# Substitutions in a minibinder against methionine–tRNA ligase

The binder covers a surface of methionine–tRNA ligase made mostly of loops, with a few strand residues, where charged side chains lie among nonpolar ones. All structures and binding outcomes described here come from computation, not experiment.

Target sequence: MKYAPIKPEITFDDFAKVDIRVGKIVEVSEVAKSDKLMKLTVDFGDHTRSILAGIKQERDDPKEIEGKQALFVVNLPERKMAGEVSQGMLFDIGYEDKLQPCLACPENEMPNGARAG

Starting binder, 94 residues: QKLFDSPEFQKLLKQLRKDLFNYEKSGYQTDDLQKLDAAGEKLKDAIMKKYKDAKLEAAFQDAYYDLPNGYGNGKGDPQEKFDAFEAFFKRVLQ

Each design is made from the incumbent, the best design so far, and compared with it. Substitutions carry forward only when a design replaces the incumbent.

## 1. Gly72Glu

Binder loop residue Gly72 grazes target Met89 and Tyr95. With Gly72Glu, predicted binding gets worse. The variant cannot be placed reliably on the target, but a carboxylate may be ill suited to these largely nonpolar neighbours.

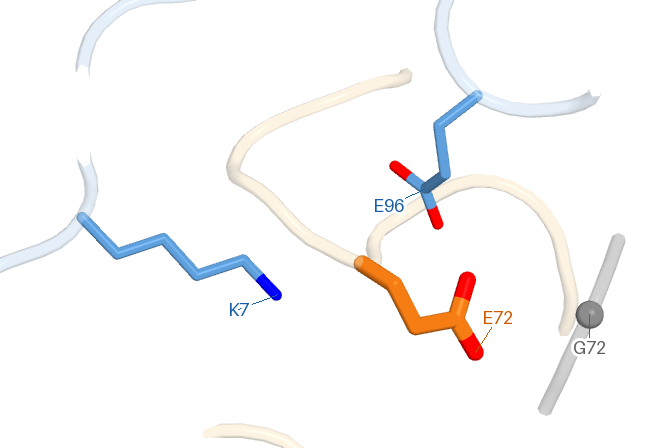
Gly72Glu overlaid on the incumbent's pose near target Lys7 and Glu96, with the old side chain gray, the new one orange and target residues blue. These views use one predicted model apiece and draw its polar contacts as dashes; the description keeps to bonds found in a majority of the models.

## 2. Tyr65Trp

Tyr65, in binder helix 3, rests against target Lys36, Leu37, Gly54 and Met81. The Tyr65Trp variant is predicted to perform on par with the incumbent and is not kept. Tryptophan contacts target Leu37, Leu52, Arg79 and Met81, with a backbone hydrogen bond to Arg79. Contacts lost by binder Gln61 and Asp62 may offset the gains.

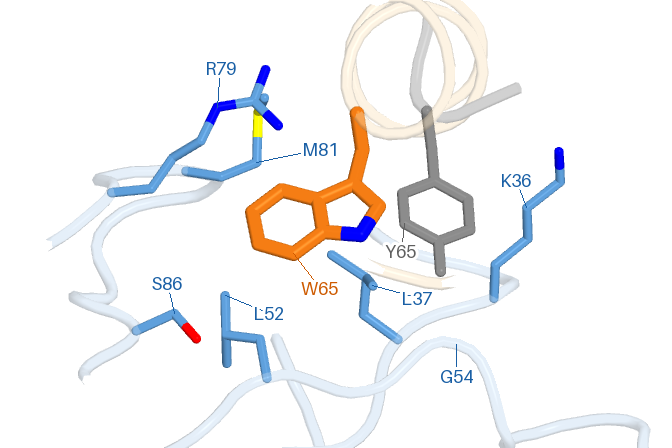
Tyr65Trp with target Lys36, Leu37, Leu52, Arg79 and Met81.

## 3. Asp62Leu/Asp66Pro

In binder helix 3, Asp62 hydrogen-bonds to target Ser34 and the backbone of Asp35 and Lys36, while binder Asp66 forms a salt bridge with that lysine. The substituted binder is expected to grip less tightly. Its placement is uncertain. Both carboxylates are gone and proline can distort a helix, so either substitution could be responsible.

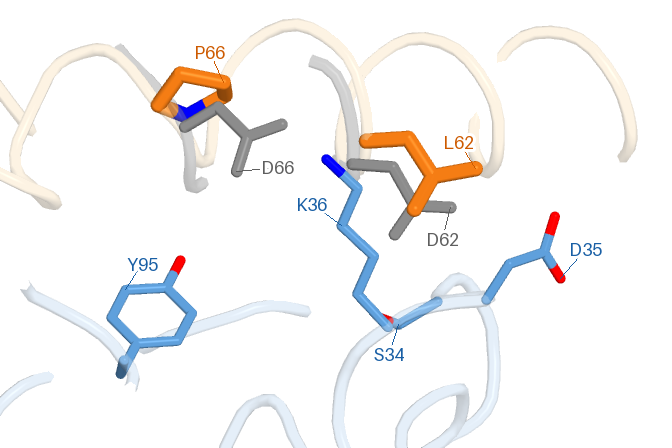
Asp62Leu/Asp66Pro overlaid on the incumbent's pose, with target Ser34, Asp35 and Lys36.

## 4. Gln61Arg/Asn73Ser

Gln61 in binder helix 3 contacts target Lys33 and Ala82, and binder loop residue Asn73 brushes target Tyr95. As a result of these substitutions, predicted affinity decreases. No dependable complex emerges. Repulsion between arginine and target Lys33 is possible, though serine may also contribute.

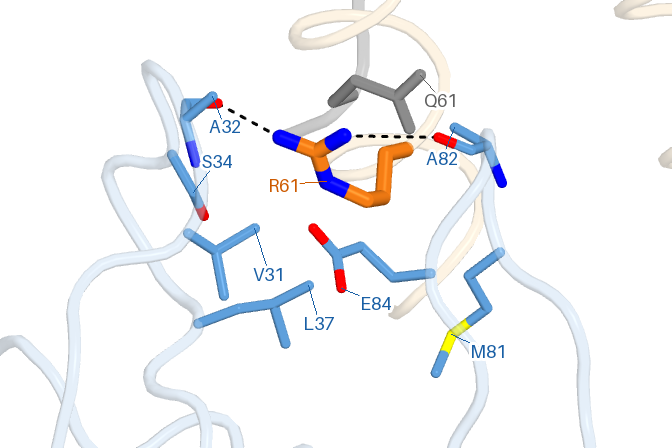
Gln61Arg with target Ala32, Ser34, Met81 and Ala82.

## 5. Asp37Met

Asp37, in binder helix 2, forms a salt bridge with target Arg79. After Asp37Met, the binder is predicted to bind more loosely. Its orientation is unresolved, but neutral methionine cannot replace the charge pair, which probably explains the decline.

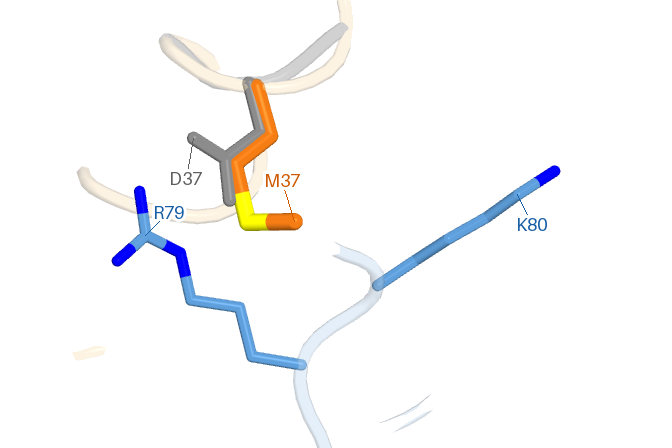
Asp37Met overlaid on the incumbent's pose, with target Arg79 and Lys80.

## 6. Asp37Tyr/Ala58Trp

Binder Asp37 pairs with target Arg79, while Ala58 in binder helix 3 only skims target Lys33 and Ser34. In this variant, the modelled interaction is disfavoured, and no clear binding mode is found. Losing the salt bridge may suffice, so the effect of tryptophan is unknown.

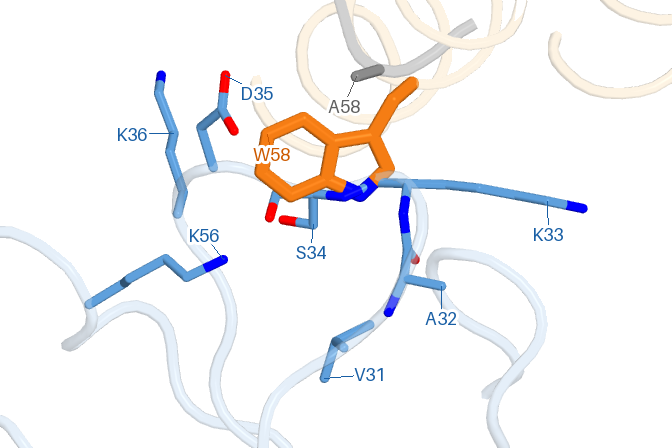
Ala58Trp overlaid on the incumbent's pose, with target Lys33, Ser34 and Asp35.

## 7. Ala58Ile

The methyl group of binder Ala58 scarcely reaches target Lys33 and Ser34. With Ala58Ile, predicted binding gets better, and this design becomes the incumbent. Isoleucine lies against target Lys33, Ser34 and Asp35. It plausibly fills space along this loop, outweighing binder Gln61's lost contact with target Lys33.

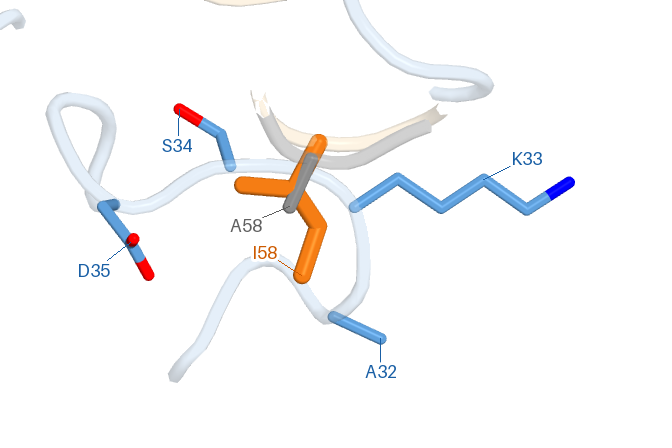
Ala58Ile with target Ala32, Lys33, Ser34 and Asp35.

## 8. Asp37Trp/Tyr65Phe

Binder Asp37 bridges to target Arg79, and binder Tyr65 now contacts target Leu37 and Met81. The variant is predicted to perform far worse than the incumbent, with no trustworthy bound structure. Removal of the acid is again a plausible cause, although loss of the tyrosine hydroxyl cannot be excluded.

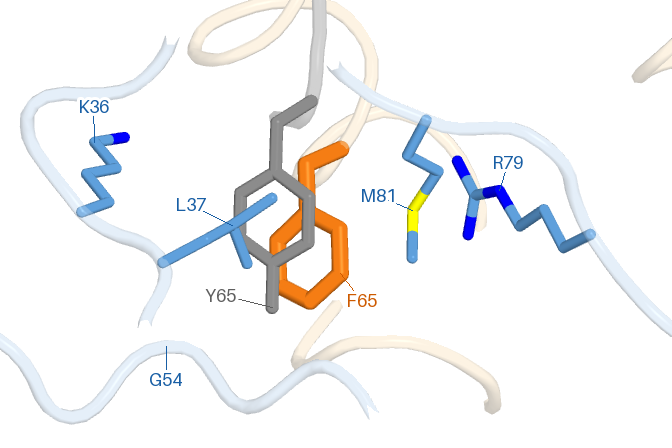
Tyr65Phe with target Lys36, Leu37, Gly54 and Met81.

## 9. Glu57Val/Ile58Tyr

Glu57 in binder helix 3 lies against target Lys33 and forms a salt bridge with it, while binder Ile58 covers target Lys33 through Asp35. This form is expected to grip much less tightly. Its contacts cannot be assigned. Valine removes the charge, and tyrosine may be too bulky for the space beside the loop.

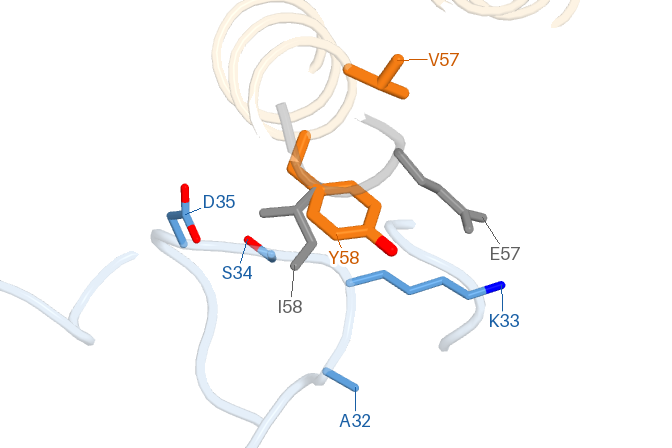
Glu57Val/Ile58Tyr with target Ala32, Lys33, Ser34 and Asp35.

## 10. Asp66Asn/Gly74Ser

Binder Asp66 pairs with target Lys36, and binder loop residue Gly74 lightly touches target Tyr95 and Glu96. As a result of the substitutions, computed affinity decreases sharply, and the binder's position becomes uncertain. Asparagine keeps the size of aspartate without its charge, and serine may restrict the loop; either could account for the loss.

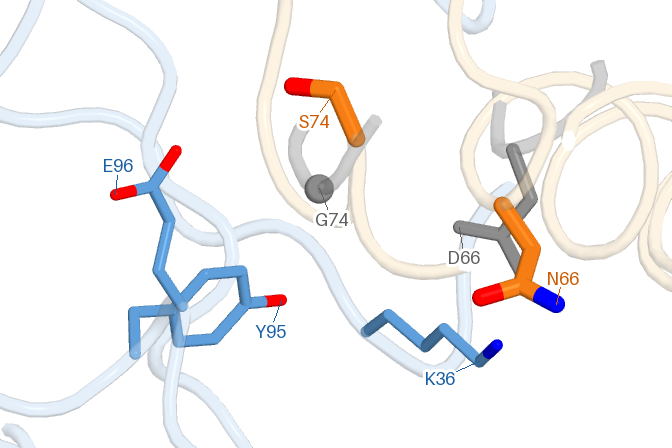
Asp66Asn/Gly74Ser with target Lys36, Tyr95 and Glu96.

## 11. Tyr65Val/Asn73Arg

Binder Tyr65 sits on target Leu37 and Met81, while binder Asn73 just reaches target Tyr95. After Tyr65Val/Asn73Arg, the binder is predicted to bind more tightly, and both substitutions are kept.

Arg73 forms salt bridges with target Glu58 and Asp92, rests on target Tyr95 and hydrogen-bonds to it through the binder backbone. Val65 retains contact with target Leu37, and binder Asp62 gains a backbone hydrogen bond to target Lys36. The new charge pairs offer a plausible explanation, but neither substitution is tested alone.

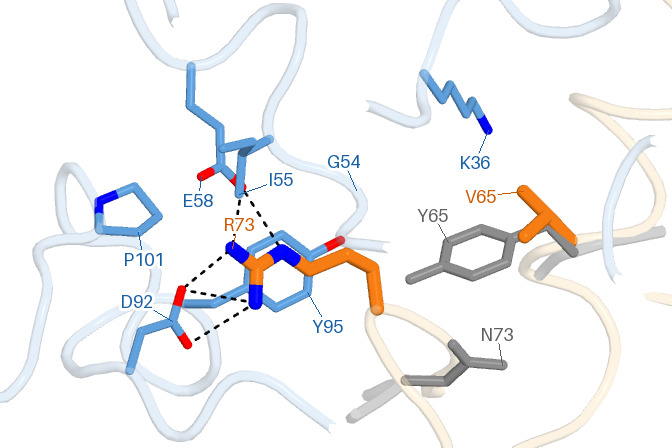
Tyr65Val/Asn73Arg with target Lys36, Glu58, Asp92 and Tyr95.

## 12. Asp62Trp

Binder Asp62 hydrogen-bonds along target Ser34 through Lys36, despite the nearby like charge of target Asp35. Under Asp62Trp, the modelled interaction is strongly disfavoured. No reliable arrangement results. As with leucine here, the small polar group is lost, suggesting that its hydrogen bonds matter more than relieving the repulsion.

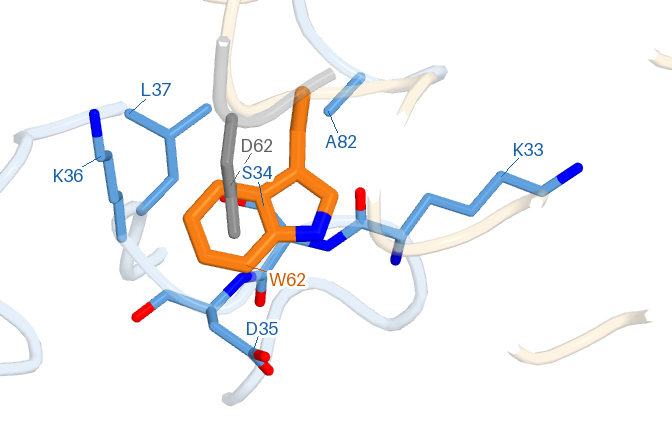
Asp62Trp overlaid on the incumbent's pose, with target Ser34, Asp35 and Lys36.

## 13. Lys75Asn

Binder loop residue Lys75 leans on target Tyr95. With Lys75Asn, predicted binding gets much worse. Asparagine only grazes target Glu96. Binder Thr30 and Val65 lose contact with target Pro77 and Leu37, respectively, and binder Asp62 loses its added hydrogen bond, although binder Asn69 and Tyr71 gain contacts. Lysine's reach and positive charge may help seat the loop near this acidic region.

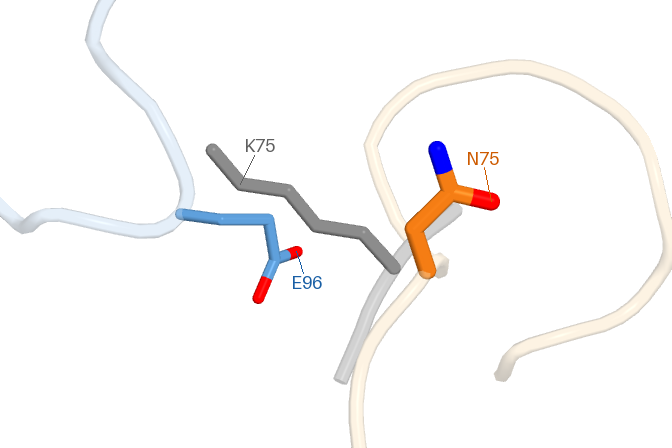
Lys75Asn near target Glu96, with the incumbent overlaid on the new pose.

## 14. Gln61Trp

In the incumbent, binder Gln61 contacts target Lys33 and Ala82 and hydrogen-bonds to the latter's backbone. The Gln61Trp variant is predicted to perform about as well and is not kept. Tryptophan lies on target Met81 and Ala82, while binder Val65 and Lys75 gain contact with target Met81 and Glu96, respectively. Added packing appears to balance the lost hydrogen bond.

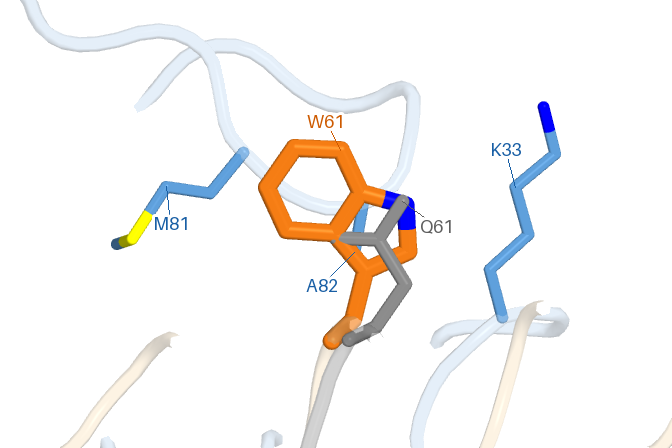
Gln61Trp with target Lys33, Met81 and Ala82.

## 15. Gln61Trp/Gly72Phe

Binder Gln61 still engages target Lys33 and Ala82, and binder Gly72 makes marginal contact with target Met89. This form is expected to grip more tightly and becomes the incumbent.

Trp61 again meets target Met81 and Ala82, Phe72 settles against target Leu37, Leu52 and Met81, and binder Tyr64 also reaches that methionine. Because Gln61Trp alone is neutral, the gain points to Phe72, at least alongside tryptophan. Its ring probably buries a hydrophobic patch that glycine leaves open and glutamate would match poorly.

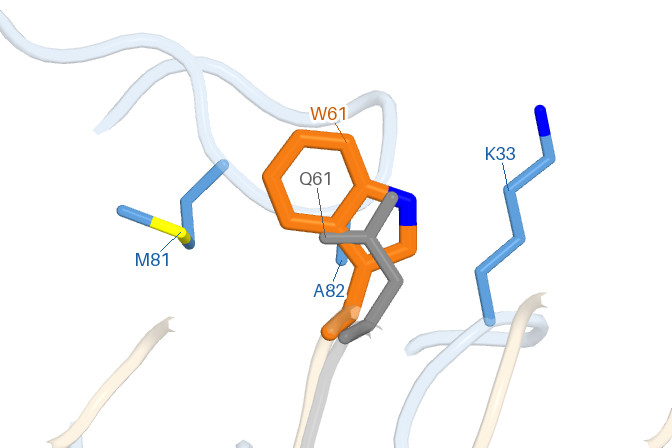
Gln61Trp in the doubly substituted design, with target Lys33, Met81 and Ala82.

## 16. Lys49Ala/Pro68Met

Lys49 in binder helix 2 has no persistent target contact, and binder loop residue Pro68 brushes target Arg79. As a result of these substitutions, predicted affinity decreases greatly. Contacts at both positions are unchanged, and shifts elsewhere, including binder Tyr71 leaving target Leu76, do not readily explain so large a loss. Proline may help hold the loop's shape, but its role is not isolated.

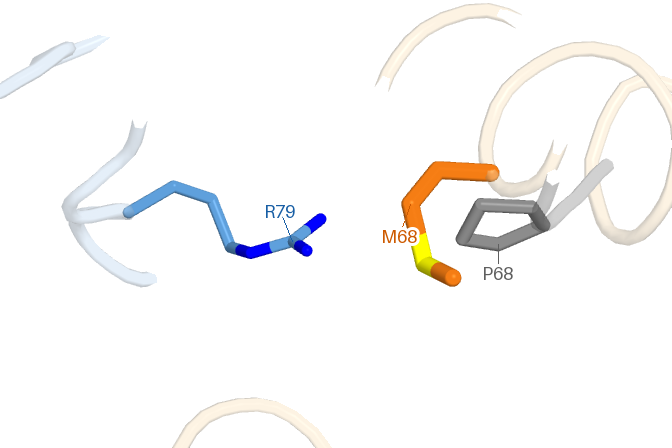
Pro68Met with target Arg79.

## Final design and target preferences

Design 15 is the best overall. It carries Ala58Ile/Gln61Trp/Tyr65Val/Gly72Phe/Asn73Arg and is predicted to bind far better than the starting binder.

Final sequence: QKLFDSPEFQKLLKQLRKDLFNYEKSGYQTDDLQKLDAAGEKLKDAIMKKYKDAKLEIAFWDAYVDLPNGYFRGKGDPQEKFDAFEAFFKRVLQ

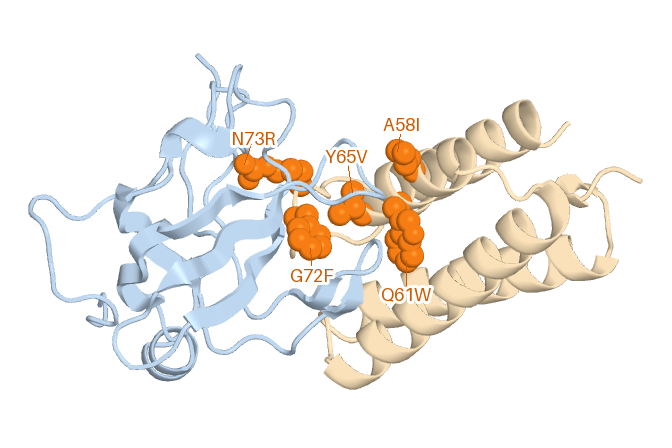
The final complex, with the target pale blue, the binder pale orange and side chains that differ from the start as orange spheres.

The predictions favor acids at binder positions 37, 57 and 66, facing target Arg79, Lys33 and Lys36, respectively, although only position 37 is tested alone. They also favor aspartate at binder position 62, hydrogen-bonded to target Ser34 through Lys36. In the binder loop, long basic side chains at 73 and 75 appear to suit target Glu58, Asp92, Tyr95 and Glu96.

For packing, the predictions favor isoleucine at binder position 58 against the target's Lys33 loop, and phenylalanine at 72 against target Leu37, Leu52 and Met81. Binder positions 61 and 65 tolerate some hydrophobic replacements. The predictions argue against removing the interface acids, placing an acid at binder position 72 or exchanging binder Lys75 for a short neutral residue, and, less certainly, against aromatics at binder position 58 or replacing binder Pro68.